Minibinder design against chorismate mutase

The target is a chorismate mutase from Gammaproteobacteria.

Target sequence: MTAIKATLEDLRNEINALDTQLVTLLVKRMHVALSIADLKENSVDAVTAKNRVEAVLGRVSQLAANNNGDEAFIRKIYELIISELTEMQLKKKGLF

Starting binder: DLLIKLIKKALLFKDASEVKEFAKGYPRDELRKAFERFLRLFISDEKEREEALRRFDEKGLDGLEEFFAALYERAAERAANGGSSGSSASFFV

All structures here are computed, so every effect on binding is a prediction rather than a measurement.

1. The first round swaps L71Y in binder helix 5, and the predicted effect is strongly negative. Leucine rests against target A46 and V47. Tyrosine keeps both, reaches target K50 and hydrogen-bonds to the A46 backbone, but binder A75 loses its backbone hydrogen bond to target N51. The larger, more polar ring may disturb how the helix sits. The starting design remains the parent, the running best on which swaps are made.

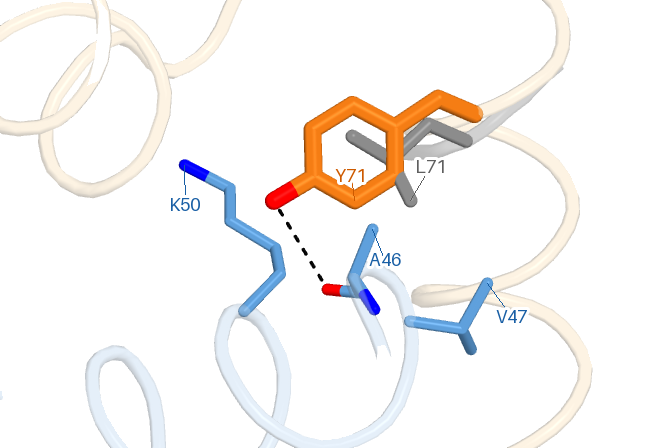
L71Y beside target A46, V47 and K50, with the old side chain gray, the new one orange and target residues blue. Only one of the repeated predictions is pictured each time, with dashes for its possible hydrogen bonds; the text follows the consensus of the predictions, so the two can differ.

2. With A10E and L11D in helix 1, the design is predicted to bind far worse. In the parent, A10 only grazes target K50, while L11 touches target A49 and makes a backbone hydrogen bond to K50. The variant cannot be placed reliably, so its contacts are unknown. Burying a charge in place of leucine could be costly, but the swaps are not tested separately.

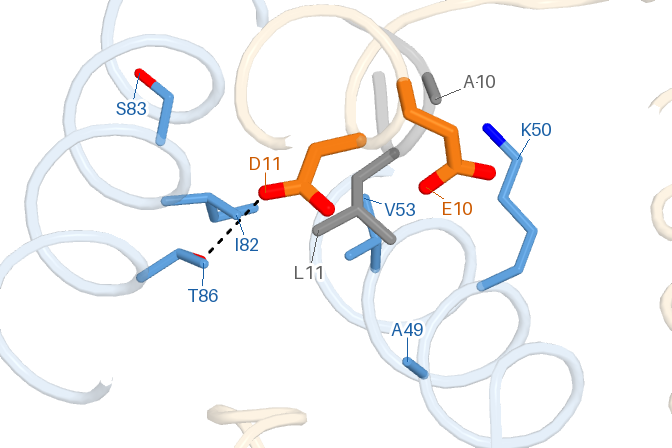
L11D and A10E with target A49, K50, V53 and nearby residues.

3. K8E reverses a charge in helix 1, and the modelled interaction gets weaker. Lysine forms salt bridges with target E84 and E87. Glutamate still touches target S83, but gives up those bridges and puts a negative charge near E87, making repulsion a likely cause. Binder I7 also loses contact with target L90.

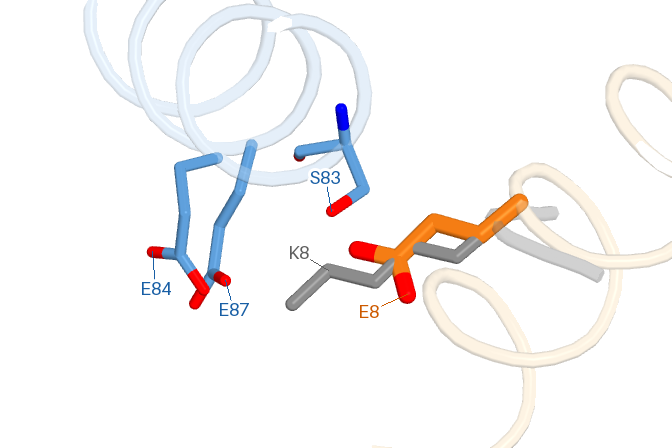
K8E with target S83, E84 and E87.

4. For I7E, also in helix 1, the predicted effect is negative. Both side chains meet target L90, and binder L12 and F42 gain contacts with target I82 and A49, respectively. No lost contact explains the result, though a carboxylate is probably a poorer neighbor for leucine than a hydrocarbon is.

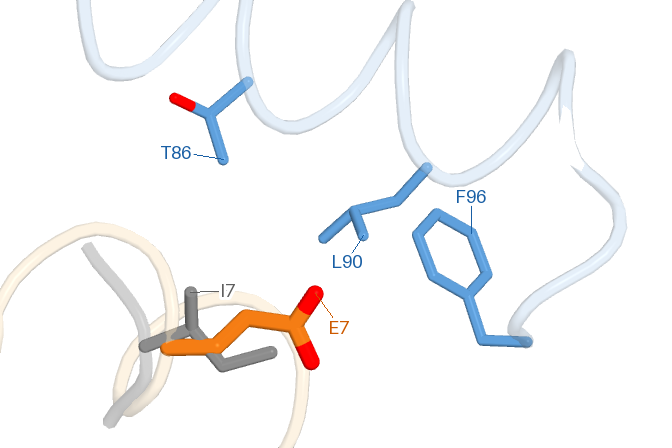
I7E with target T86, L90 and F96.

5. This round pairs L12H in helix 1 with F91Q in the binder's C-terminal tail, and the variant is predicted to bind worse. Histidine keeps leucine's contact with target E79 and adds V53 and I82. Glutamine finds no stable partner, whereas phenylalanine lies against target N42 and V44. Both swaps give up hydrophobic surface, and either could be responsible.

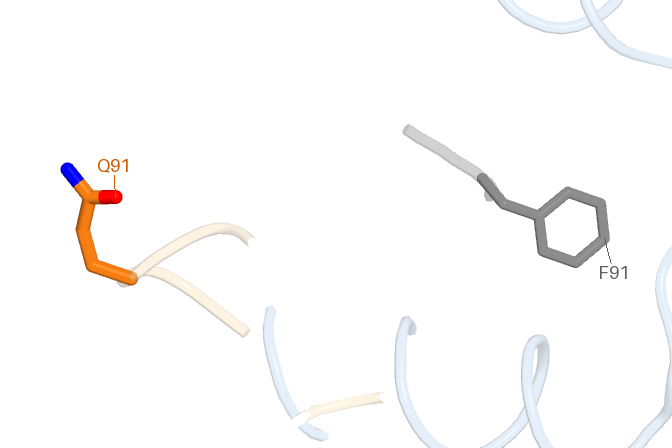
F91Q, with the old binder laid onto the new pose and no target residue near enough to draw.

6. I4A in helix 1 and V93F at the tail's end together weaken the modelled interaction. Alanine keeps target F96 but no longer reaches E87, while binder I7 gains contact with F96. Position 93 trades a backbone hydrogen bond to target Q89 for packing against R52, V53 and I82. The shorter side chain at 4 may cost more than the ring adds, but this round cannot separate them.

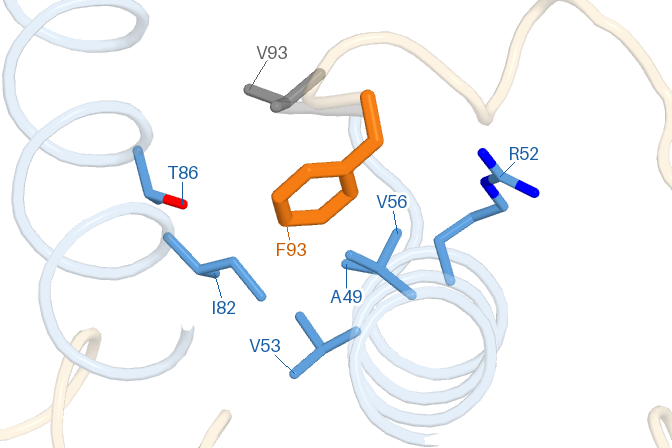
V93F among target R52, V53, I82 and their neighbors, with the old binder laid onto the new pose.

7. With I4M in helix 1, the design is predicted to bind better. Methionine retains target E87 and F96 and also touches L90, while binder R78 gains packing against target T48. A flexible, unbranched hydrophobic chain may fit this surface more easily than isoleucine does. This variant becomes the parent.

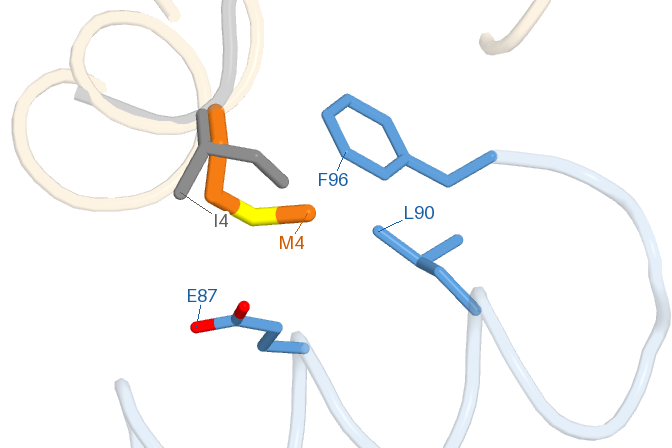
I4M with target E87, L90 and F96.

8. R74F in helix 5 has a negative predicted effect. Arginine and phenylalanine both lean on target V47, so the ring brings no new partner, and binder R78 loses its packing against target T48. Arginine's flexible stem may already supply the nonpolar contact this spot can use.

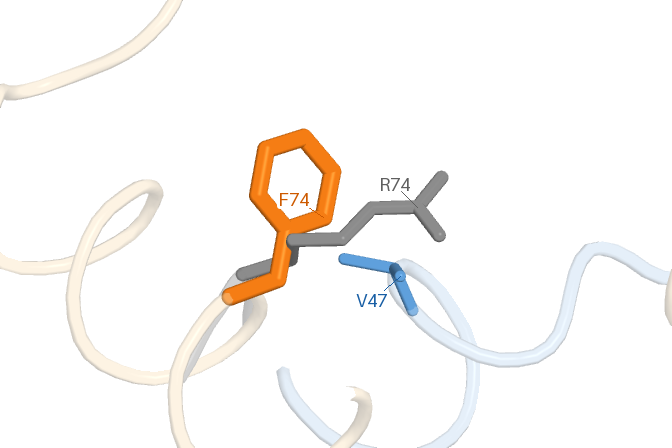
R74F with target V47.

9. The swaps are K14Y, in the loop after helix 1, and F92N, in the tail, and the modelled interaction gets weaker. Tyrosine replaces a like-charge pairing with target R75 by a hydrogen bond and packing. Asparagine exchanges packing against target A49 and Q89 for contact with I36 and a backbone hydrogen bond to Q89. Binder V93 gains contacts too, but binder A75, R78 and F91 lose interactions with target N51, T48 and L90, respectively. Those losses may outweigh the local gains.

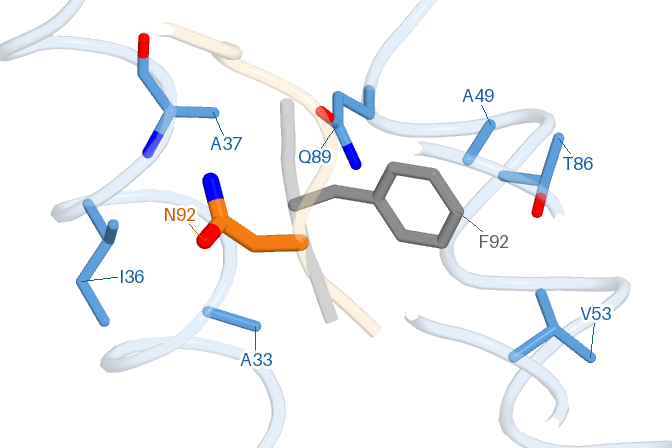
F92N with target I36, A49, Q89 and nearby residues.

10. L71R puts a positive charge in helix 5, and the variant is predicted to bind far worse. Arginine forms a salt bridge with target D45 but abandons leucine's packing against A46 and V47. Binder R74 also loses target V47, and binder A75 loses target K50 and N51. The bridge and new contacts around the end of helix 1 apparently cannot make up for loosening helix 5.

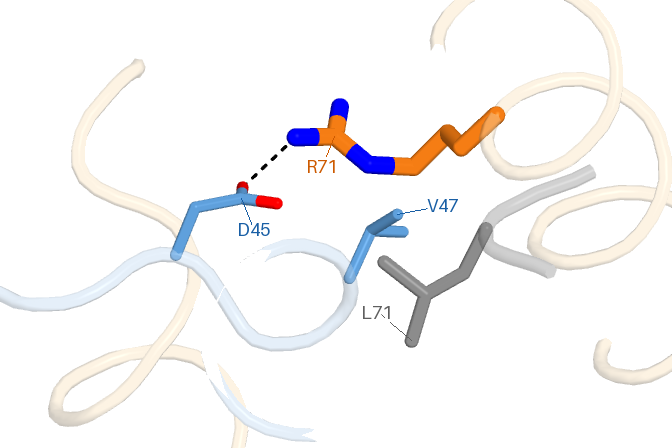
L71R with target D45 and V47, the old binder laid onto the new pose.

11. For L11F in helix 1 combined with F92S in the tail, the predicted effect is positive. Leucine touches target A49 and V53, whereas phenylalanine spreads over A46, A49 and K50 and keeps the backbone hydrogen bond to K50. Position 92 loses target A49 and Q89 and has no persistent partner in this model. Broader packing at 11 is a plausible cause, although neither swap is isolated. Both pass into the new parent.

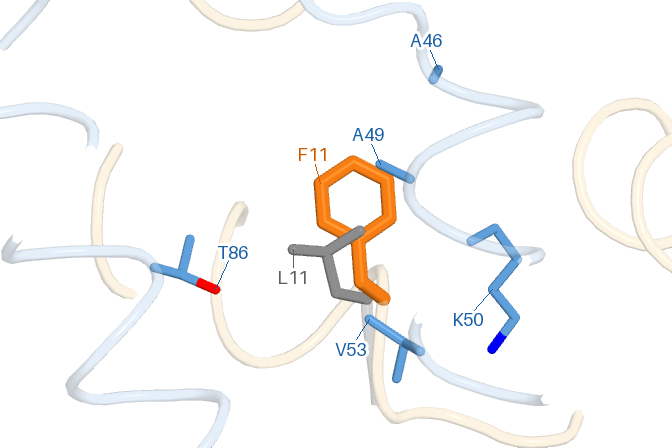
L11F with target A46, A49, K50, V53 and T86.

12. L3Y in helix 1 and V93F in the tail leave predicted binding about the same. Tyrosine keeps leucine's contact with target F96 and adds a hydrogen bond to the L95 backbone. Where V93 has no lasting contact, F93 meets target A49, R52, V53 and I82 and makes a backbone hydrogen bond to R29. It is unclear why these additions bring no net gain, and the parent is kept.

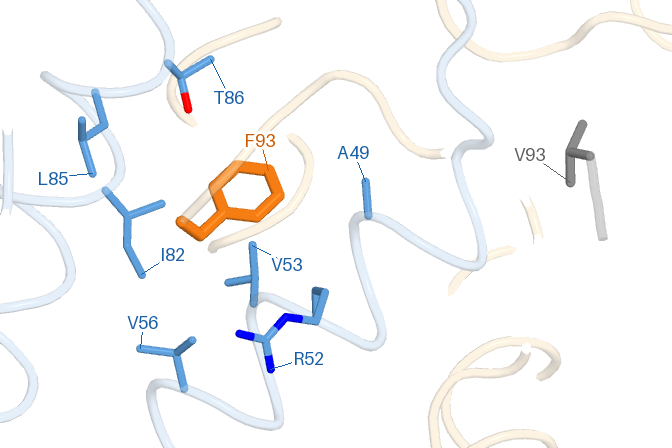
V93F among target A49, R52, V53, I82 and their neighbors, with the old binder laid onto the new pose.

13. With L71D in helix 5, the modelled interaction gets much weaker. Aspartate loses target A46 and V47 and only brushes K50. Tyrosine, arginine and aspartate all fare badly here, which suggests that this nonpolar patch suits a moderately sized aliphatic side chain.

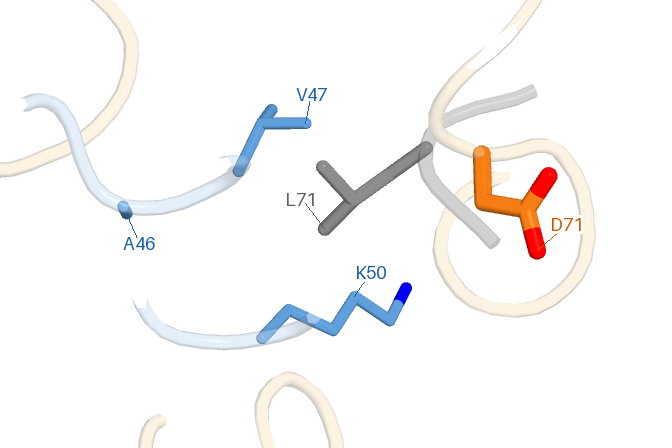
L71D with target A46, V47 and K50.

14. M4I restores the starting residue in helix 1, and the predicted effect is negative. Isoleucine keeps target E87 and F96 and adds L90, so touching L90 is unlikely to explain methionine's advantage in round 7. Binder D1 and L3 lose target F96, and binder K8 loses its salt bridge to target E84. Methionine may help by letting its neighbors sit well.

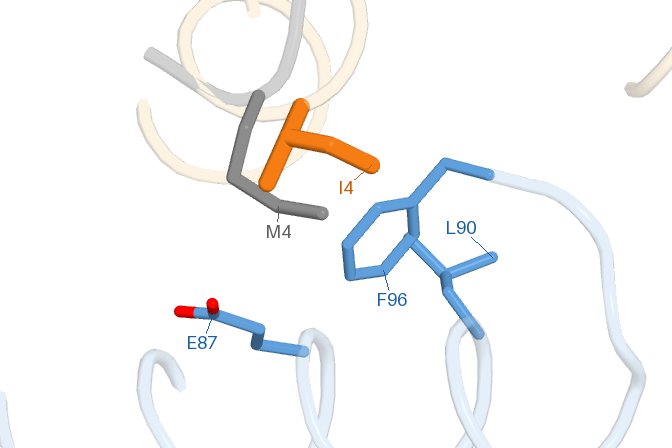
M4I with target E87, L90 and F96.

15. The helix 5 variant A75D is predicted to bind far worse. Alanine nestles against target K50 and N51, with a backbone hydrogen bond to N51. Aspartate retains only K50 and comes close to the like charge of target E54. Both crowding and repulsion could contribute.

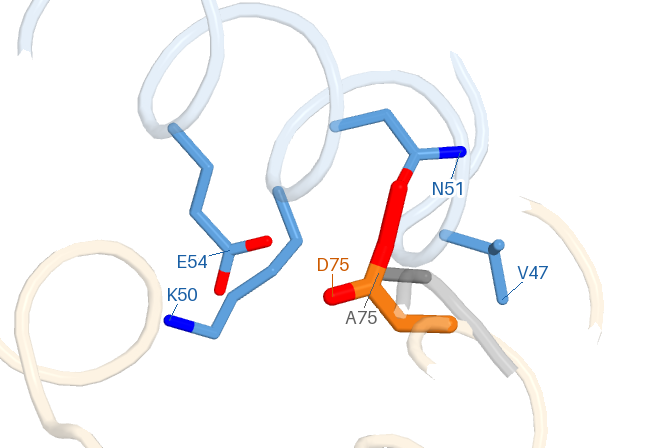
A75D with target V47, K50, N51 and E54.

16. This round combines I7H in helix 1 with A75E in helix 5, for a strongly negative predicted effect. In the parent, I7 meets target L90, and A75 meets target K50 and N51. The variant has no trustworthy bound arrangement to compare. The result agrees with an acid being unwelcome at 75, but histidine may share the blame.

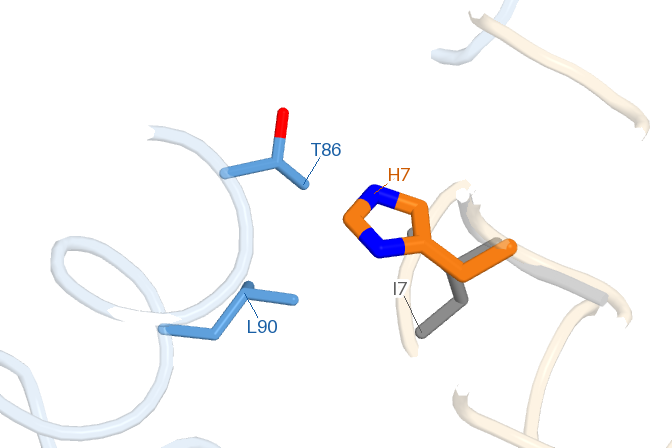
I7H with target T86 and L90, the variant laid onto the earlier design's pose.

17. With L3Q near the start of helix 1, the modelled interaction gets stronger. Glutamine touches target F96 just as leucine does, so the contact changes lie elsewhere. Binder I7 moves from target L90 to F96, which also gains binder R37 and loses binder D1, and binder F11 reaches target V53. A small resettling of the interface may explain the gain. The swap joins the parent.

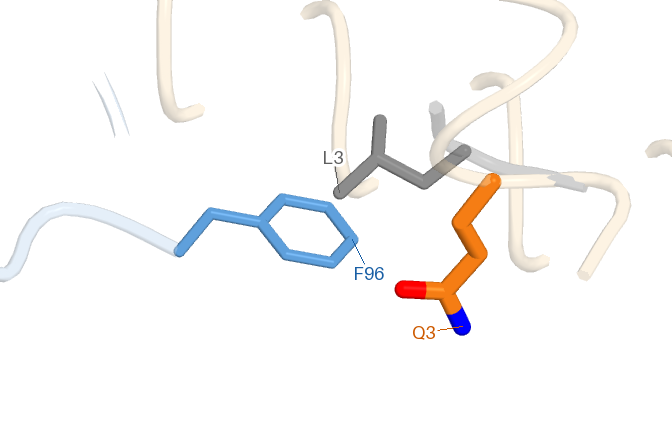
L3Q with target F96.

18. After L12D in helix 1, the design is predicted to bind worse. Leucine lies across target E79, I82 and S83. Aspartate gains a backbone hydrogen bond to target R75, but loses I82 and S83 and sets its charge beside E79. Binder K8 also loses packing against target E87. Repulsion and reduced nonpolar contact are the likely costs.

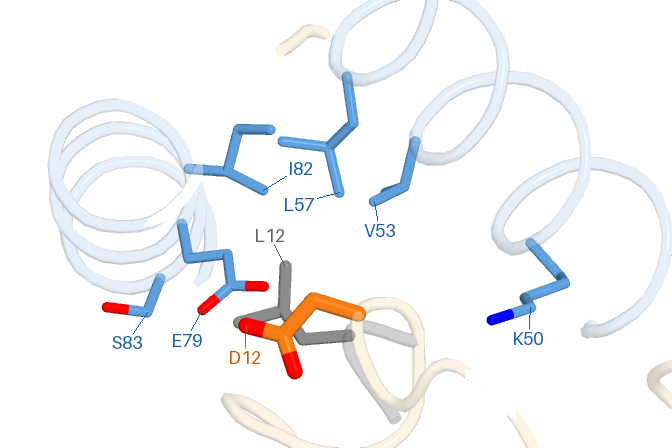
L12D with target E79, I82, S83 and nearby residues.

19. F11I in helix 1 makes the modelled interaction much weaker. Isoleucine keeps target V53 and the backbone hydrogen bond to K50, and adds T86, but loses the ring's packing against A46, A49 and K50. A smaller, branched side chain apparently cannot cover the same surface. This supports a role for the ring, without showing whether F92S also helps in round 11.

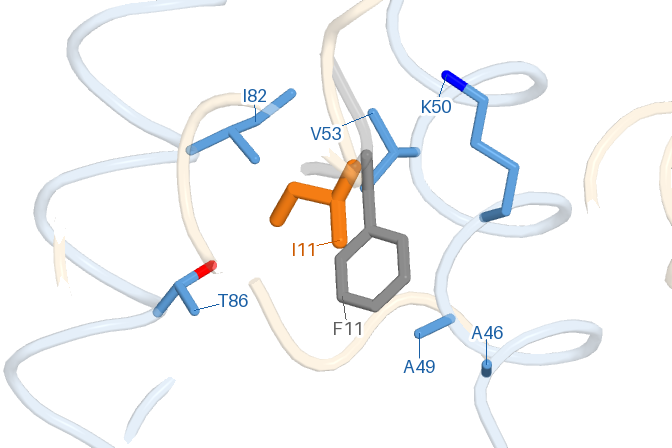
F11I with target A46, A49, K50, V53, I82 and T86.

The best design is the parent from round 17, carrying L3Q, I4M, L11F and F92S. It is predicted to bind far better than the start, and its interface is modelled with confidence.

Final binder: DLQMKLIKKAFLFKDASEVKEFAKGYPRDELRKAFERFLRLFISDEKEREEALRRFDEKGLDGLEEFFAALYERAAERAANGGSSGSSASFSV

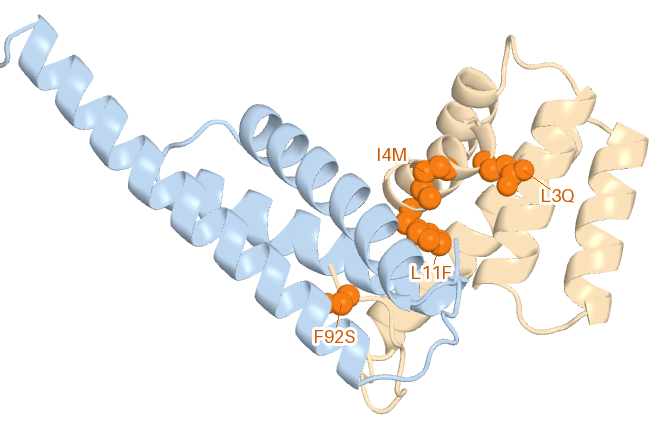
The final complex, with the target pale blue, the binder pale orange and side chains that differ from the start as orange spheres.

The predictions favor an interface carried by binder helices 1 and 5. On helix 1, they favor phenylalanine at 11 over target A46, A49, K50 and V53, leucine at 12 against target I82, and a positive charge at 8 facing target E84 and E87. Near target F96, the preferred binder residues are glutamine at 3, methionine at 4 and a hydrophobic side chain at 7.

On helix 5, the models favor leucine at 71 against target A46 and V47, arginine over phenylalanine at 74, and a small, neutral alanine at 75 beside target K50 and N51. Binder F42 also shares a backbone hydrogen bond with target A46, but no swap tests it. The tail's contacts shift between models and its swaps always come paired with others, so its preferences remain uncertain.

The predictions argue against acids at binder positions 7, 8, 12 and 75, against charged or bulky polar residues at 71, and against trading the ring at 11 for isoleucine. They also disfavor gaining a hydrogen bond or salt bridge at the expense of the contacts that seat helix 5.